The starting design was a nanobody modelled against the HTH-type transcriptional regulator Xre from Clostridium, or possibly one domain of it. It lay across a helical face of the target and reached the N-terminal segment. All structures and outcomes were computed, and none was tested by experiment.

Target sequence: MKQISLEIFAKRLKKLREDSGLSTRALGELIGTSNATISRYETGKRDPDLILVHNIAKHFNVTIEYLCGEDTDSDEESLIKMFSGLSEESKKDAIKYITYLSEKER

Starting nanobody: QVQLVESGGGLVQAGGSLRLSCAASGSTSSIRAMGWYRQAPGKERELVAAILRRSGITYYADSVKGRFTISRDNAKNTVYLQMNSLKPEDTAVYYCAAMARGRENPYWGQGTQVTVSS

Modelled complex:
């Protein structure tokens, strides 16, 4: 049974915020909390509230699992992100290959 | 739209146990996480326990670690809170919450009263 990693949460939150160019105050305003709360999350001094973690993940377009200690998004979510960035031609090719694999495994 | 229905609250003596259930219905595939909050009179609502839908990662407030266990039955779209070794300080209204894709605000249940007598 996995439990949340506060250390990983703090590191990933700080990196996402800094890579986006946001101050703790700016992020707090965007997700409905204070800069002090963001700072405490980023230093590991505050347990995450589920609603705020959800809204942080939503803002940065990452999964709650990623923030909470998983190595990457789920395979399905990672695939969706990669697929969305493909050209229409490449999307058609990806669908063909996935279809092939699905039929092969029957 | 997601509807949440809690059950299992009641009156119990200190040291006793209760099991809360929260059944979700409607657009349940959008749910990413579920949890239990509680609110005692004169206090703010606080997160007690949470479970993520896909990974099953759990969270527990320090005040309940080792005594409470959150679990899920995905086939029934239901989460449970097993509450053991109950203390008078656990007396509160317990609310089920569901975080859904694309929504900022959670879905909430109506709440179920838990009263622990000394």
């Amino acid at each position: 049974m996995k439990q949340i990693s506060l250390e990983i949460f703090a590191k990933r939150l700080k990196k996402l915020r800094e890579d986006s160019g946001l101050s703790t105050r700016a992020l707090g305003e965007l997700i409905g909390t204070s800069n002090a709360t963001i700072s405490r999350y980023e230093t590991g001094k505050r347990d995450p509230d589920l609603i705020l973690v959800h809204n942080i993940a939503k803002h940065f377009n990452v999964t709650i699992e990623y923030l909470c200690g998983e190595d990457t998004d789920s395979d399905e979510e990672s695939l969706i992100k990669m697929f969305s960035g493909l050209s229409e031609e490449s999307k058609k090719d990806a669908i063909k290959y996935i279809t092939y694999l699905s039929e092969k495994e029957r | 739209q997601v509807q949440l229905v809690e059950s299992g609250g009641g009156l119990v003596q200190a040291g006793g146990s209760l099991r809360l259930s929260c059944a979700a219905s409607g657009s349940t595939s959008s749910i990413r996480a579920m949890g239990w909050y509680r609110q005692a009179p004169g206090k703010e609502r606080e997160l007690v326990a949470a479970i993520l839908r896909r990974s099953g990662i759990t969270y527990y407030a320090d005040s309940v670690k080792g005594r409470f266990t959150i679990s899920r039955d995905n086939a029934k779209n239901t989460v449970y809170l097993q509450m053991n070794s109950l203390k008078p300080e656990d007396t509160a209204v317990y609310y089920c919450a569901a975080m859904a894709r694309g929504r900022e605000n959670p879905y909430w249940g109506q709440g179920t009263q838990v009263t622990v007598s000394s």

Residues are numbered sequentially along each chain, without an antibody numbering scheme. CDR3 and the neighbouring framework covered the target's Leu50, Ile51, His54 and Asn55. CDR2 rested against the target's Ile64, Glu65 and Cys68 and paired with its backbone at Lys2 and Ile4. This design was the first baseline, and mutations were carried forward only where stated.

## Ala50→Asp

Taken alone, Ala50→Asp was predicted to bind much less tightly than the baseline. The binder's Ala50, in CDR2, had rested against the target's Leu50, and the mutant could not be placed reliably. Burying a carboxylate against leucine probably cost hydration without supplying a polar partner.

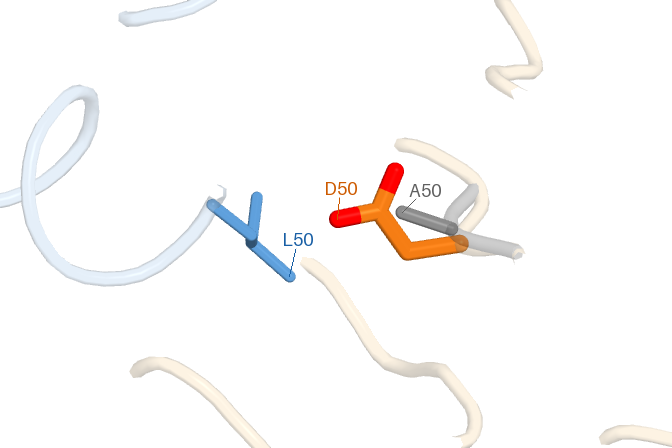
Ala50→Asp overlaid on the earlier pose beside target Leu50, with the old side chain gray, the new one orange and target residues blue. Only one of the repeated predictions is pictured each time, with dashes for its possible hydrogen bonds; only those that persist from model to model count as bonds in the text.

## Pro106→Trp

Predicted binding strength for Pro106→Trp was far lower than for the baseline. This CDR3 proline had touched the target's Ile51, and no dependable complex emerged without it. The indole may have been too bulky, or the loop may have needed proline's backbone constraint.

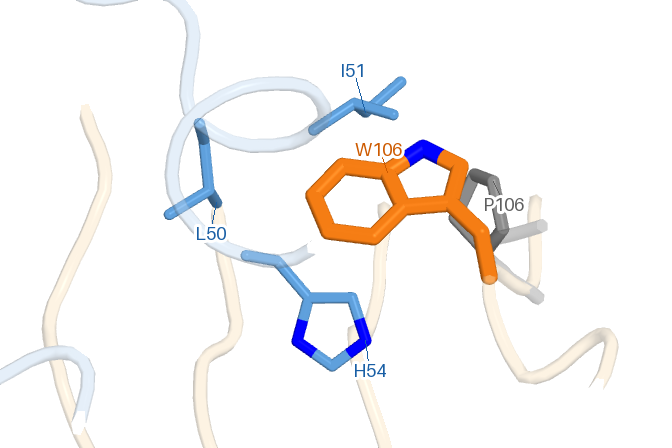
Pro106→Trp overlaid on the earlier pose, with target Leu50, Ile51 and His54.

## Pro106→Asn

For this binder, Pro106→Asn greatly hindered predicted binding. The contact with the target's Ile51 again gave way to an uncertain pose. Since a small polar residue also fared badly, bulk alone was insufficient as an explanation, and proline's compact, rigid ring probably mattered.

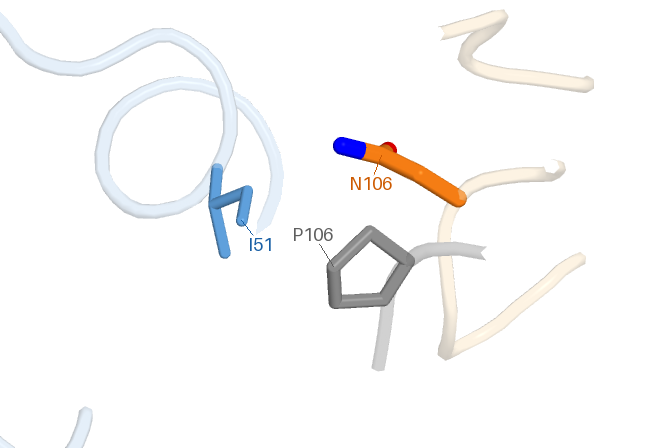
Pro106→Asn near target Ile51.

## Ser55→Asp

In mutant Ser55→Asp, predicted binding was diminished. The CDR2 serine had touched the target's Glu65 and hydrogen-bonded to it through the backbone, whereas the mutant's placement was unresolved. A new negative charge near the target's Glu65 and Glu70 was plausibly repelled.

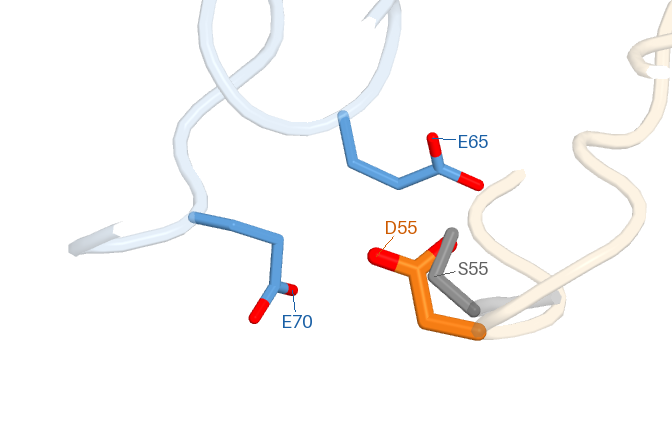
Ser55→Asp overlaid on the earlier pose, with target Glu65 and Glu70.

## Tyr59→Arg

Introducing Tyr59→Arg brought a steep decline in predicted binding. This CDR2 tyrosine had lain against the target's Ile4 and Asp47, hydrogen-bonding to the latter. Arginine might have paired with that aspartate, but no trustworthy pose formed, perhaps because its charge suited the partly nonpolar site poorly.

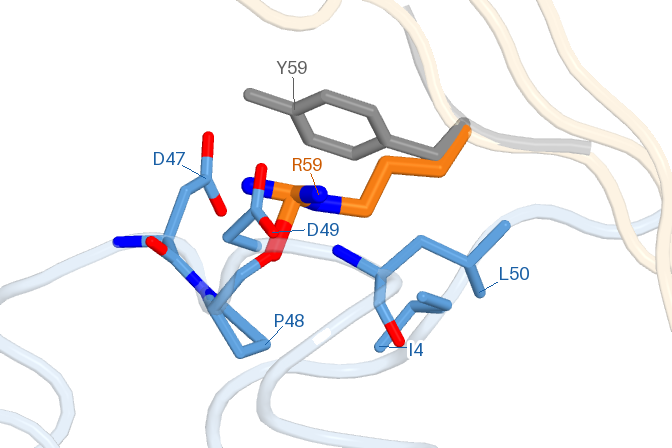
Tyr59→Arg with target Ile4, Asp47, Pro48, Asp49 and Leu50.

## Ala100→Tyr

Ala100→Tyr likely favored complex formation in the model. The CDR3 alanine had made a backbone hydrogen bond to the target's His54, which tyrosine merely grazed. Elsewhere, the binder's Tyr37 gained packing against target Asp49, and its Tyr59 against target Pro48 and Leu50. Tyr59 lost its hydrogen bond to target Asp47, and the binder's Leu47 left target Leu50. Any benefit therefore seemed indirect. This mutant became the baseline.

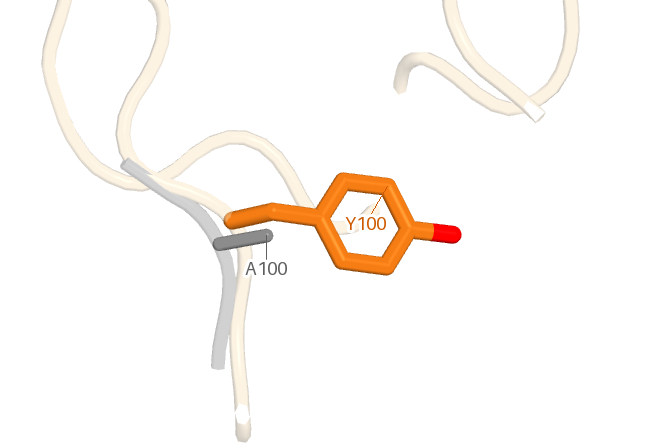
Ala100→Tyr, with no target residue near enough to be drawn.

## Leu52→Phe

On its own, Leu52→Phe was expected to bind far less tightly than the new baseline. The CDR2 leucine had nestled among the target's Ile64, Glu65 and Cys68, and the mutant found no convincing arrangement. Both side chains are hydrophobic, so the larger, flat ring probably failed on shape.

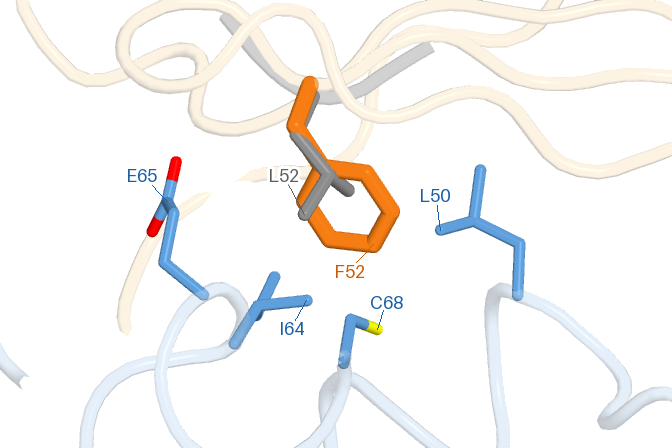
Leu52→Phe overlaid on the earlier pose, with target Leu50, Ile64, Glu65 and Cys68.

## Met99→Leu

Computed binding strength for Met99→Leu fell well below the baseline. In CDR3, methionine had spanned the target's Leu50, Ile51 and His54, while leucine left the docking uncertain. A shorter, branched chain may have been unable to follow the same surface.

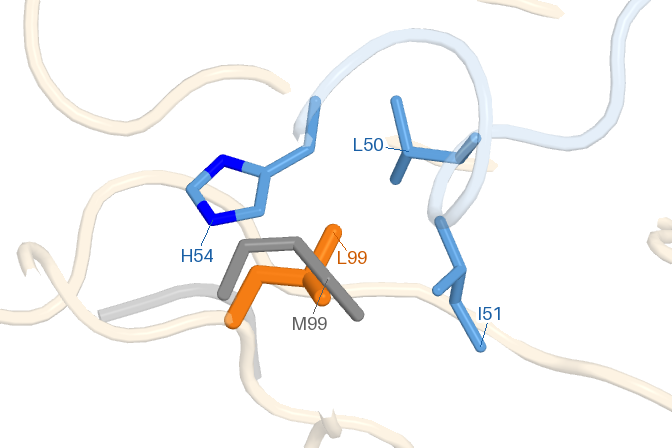
Met99→Leu with target Leu50, Ile51 and His54.

## Arg103→Met

Arg103→Met severely hindered binding in the prediction. This CDR3 position kept its backbone hydrogen bond to the target's His54, and the binder's Arg54 even gained a salt bridge with target Asp75. The contacts did not explain the loss.

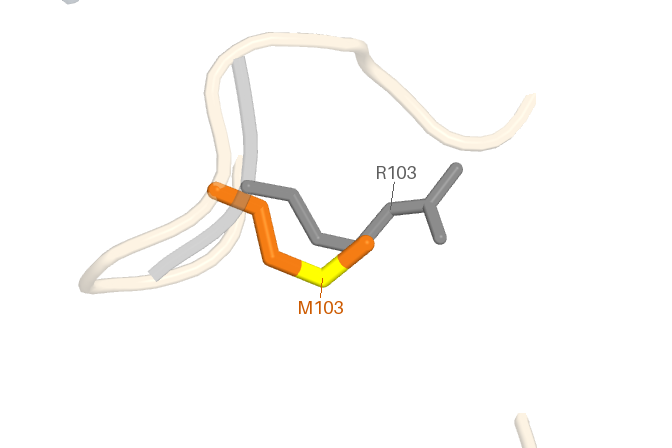
Arg103→Met, with no target residue within drawing range.

## Gly35→Glu

With Gly35→Glu, modelled binding was sharply diminished. The CDR1 glycine had only brushed the target's Leu50, and glutamate yielded no credible complex. It probably forced both bulk and charge into a tight, nonpolar space.

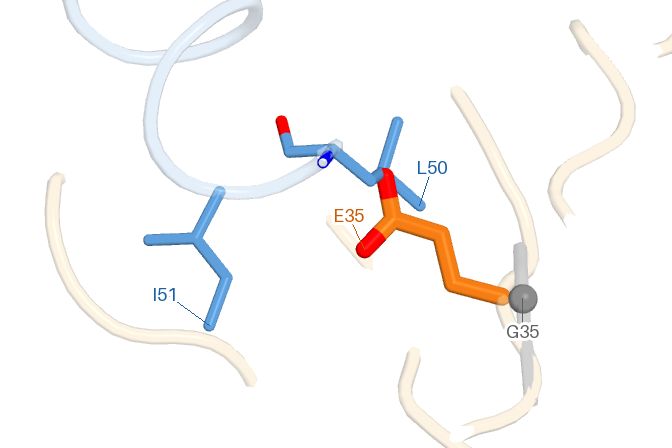
Gly35→Glu overlaid on the earlier pose, with target Leu50 and Ile51.

## Thr58→Ile

Introducing Thr58→Ile produced a large drop in predicted binding. This CDR2 threonine had touched the target's Met1, paired backbone to backbone with its Lys2 and Ile4, and made a further hydrogen bond to the Lys2 backbone. The mutant had no settled pose. Isoleucine keeps the β-branch but lacks the hydroxyl, which may have secured the pairing.

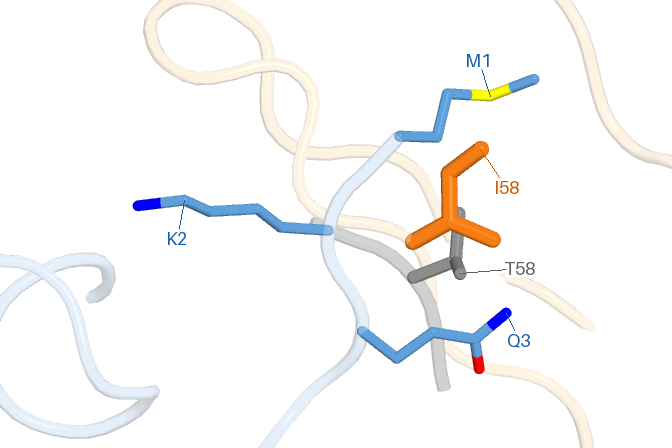
Thr58→Ile with target Met1, Lys2 and Gln3.

## Ile57→Ala

Ile57→Ala was predicted to strongly disfavor complex formation. The CDR2 isoleucine had contacted the target's Lys2, Gln3, Ile4, Cys68 and Glu70, of which alanine retained only Glu70. The pose shifted, and the binder's Tyr37, Leu52 and Tyr59 lost packing against target Asp49, Cys68 and Ile4, respectively. The penalty may have reflected this wider rearrangement more than the missing side chain itself.

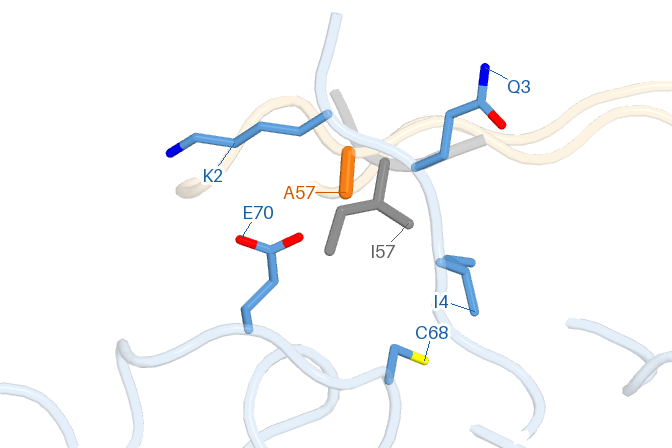
Ile57→Ala with target Lys2, Gln3, Ile4, Cys68 and Glu70.

## Ala33→Val

By itself, Ala33→Val was expected to bind much more weakly than the baseline. The CDR1 alanine had sat against the target's Leu50, and the valine mutant could not be docked with confidence. There was apparently little room for added methyl groups.

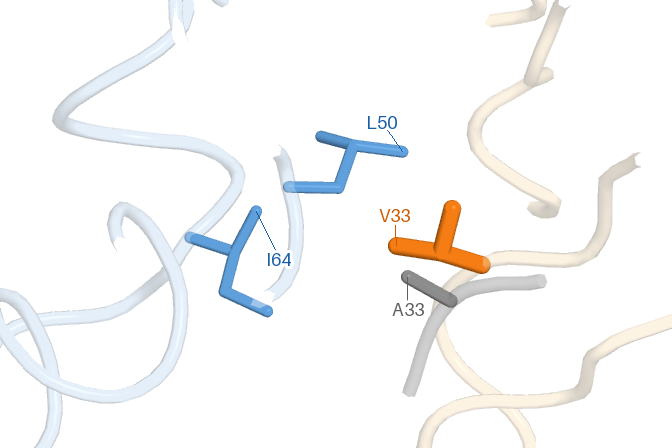
Ala33→Val with target Leu50 and Ile64.

## Tyr59→Met

Predicted binding strength for Tyr59→Met was higher than for the baseline. Tyrosine had by now been touching the target's Ile4, Pro48 and Leu50 and hydrogen-bonding to the Leu50 backbone. Methionine kept only the packing against Ile4 and Leu50. The binder's Tyr60 gained contact with target Gln3, while its Ile57 lost that contact and its Glu104 lost packing against target Asn55. Considered alongside arginine, this suggested that the site preferred an uncharged, hydrophobic chain and did not require a ring. Met59 joined Tyr100 in the baseline.

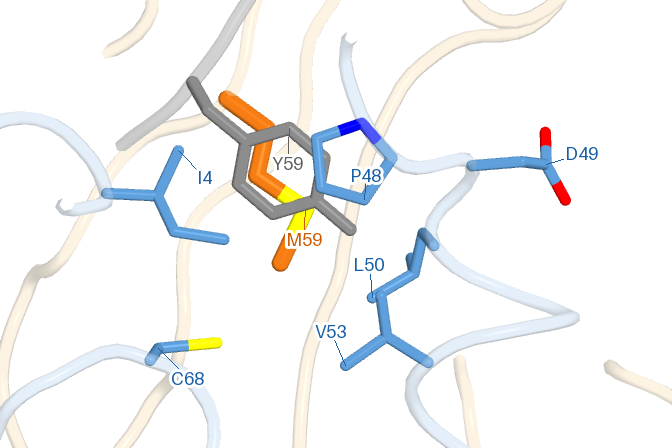
Tyr59→Met with target Ile4, Pro48, Asp49, Leu50, Val53 and Cys68.

## Ala33→Val with Met59

On this background, Ala33→Val again greatly hindered predicted binding. Valine gave up alanine's contact with the target's Leu50 and only skimmed its Glu65. The binder's Arg32 gained a salt bridge with target Glu65, and its Ser55 a hydrogen bond to target Glu70. However, the binder's Leu52, Ser55 and Ile57 lost packing against target Ile64, Glu65 and Glu70, respectively. Crowding at position 33 plausibly loosened the fit more than the polar gains could offset.

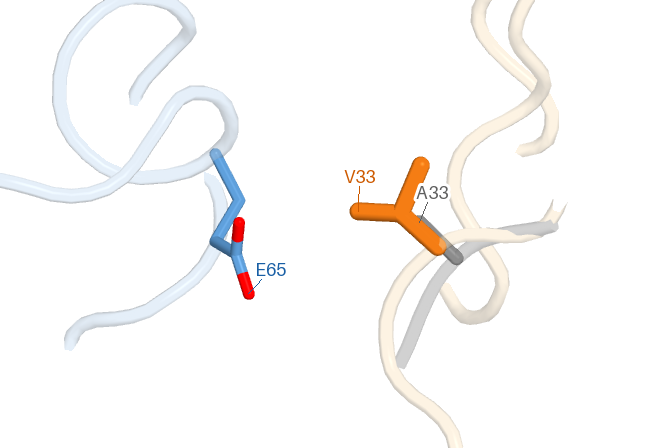
Ala33→Val near target Glu65, with the old binder overlaid on the new pose.

## Ile57→Gly

In mutant Ile57→Gly, predicted binding was roughly preserved. Isoleucine's packing against the target's Lys2, Ile4, Cys68 and Glu70 dwindled to faint contact with Lys2, Ile4 and Glu70, while the binder's Ser55 gained a hydrogen bond to Glu70. A large side chain was thus not indispensable. The contrast with alanine might reflect glycine's flexibility or the changed background, but the contacts did not settle this. Ile57 was retained.

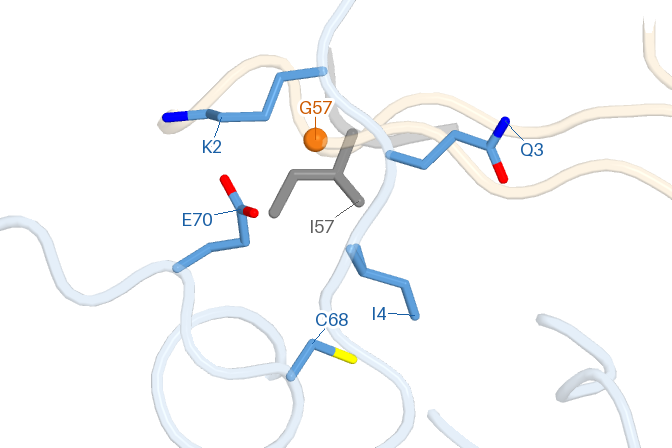
Ile57→Gly with target Lys2, Gln3, Ile4, Cys68 and Glu70.

## Tyr100→Ser

Introducing Tyr100→Ser gave an improvement in predicted binding. Like tyrosine, serine scarcely reached the target's His54. The binder's Met59 moved from target Leu50 to Pro48, its Tyr60 exchanged contact with target Gln3 for a backbone hydrogen bond to target Asp47, and its Ser55 lost packing against target Glu65. As such different residues had each helped, position 100 probably acted through the seating of the binder. Ser100 was carried forward.

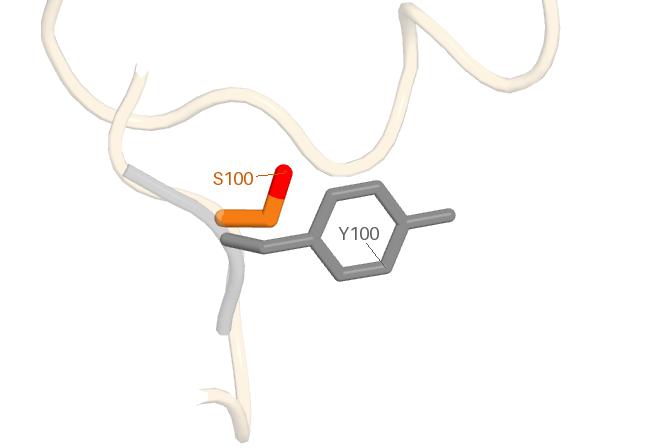
Tyr100→Ser, with no target residue lying close enough to show.

## The final design and the target's preferences

The best design differed from the start by Tyr59→Met + Ala100→Ser. It had a confidently modelled interface and was predicted to bind far better than the starting nanobody.

Final sequence: QVQLVESGGGLVQAGGSLRLSCAASGSTSSIRAMGWYRQAPGKERELVAAILRRSGITMYADSVKGRFTISRDNAKNTVYLQMNSLKPEDTAVYYCAAMSRGRENPYWGQGTQVTVSS

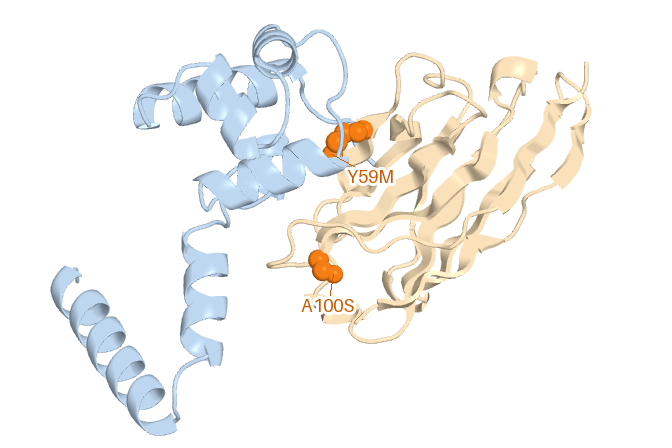
The final complex, with the target pale blue, the binder pale orange and the Tyr59→Met + Ala100→Ser side chains as orange spheres.

The predictions favored a close, nonpolar fit around the target's Leu50 and Ile51. On the binder, this meant small residues at Ala33, Gly35 and Ala50, an unbranched Met99 and a compact Pro106, with Tyr37 and Trp108 providing untested framework contacts. The patch formed by the target's Ile64, Glu65 and Cys68 preferred the binder's aliphatic Leu52 to an aromatic ring.

Along the target's N-terminal segment, the predictions favored Thr58, with its hydroxyl and backbone pairing, and a flexible hydrophobic Met59. Binder position 57 accepted isoleucine or glycine, although alanine fared badly on an earlier background. Position 100 did best with serine despite making little contact, and Arg103 was worth keeping for reasons that remained unclear. The changes to avoid were charge at binder positions 35, 50 and 59, an acid facing the target's Glu65 and Glu70, and extra bulk where the fit was already close.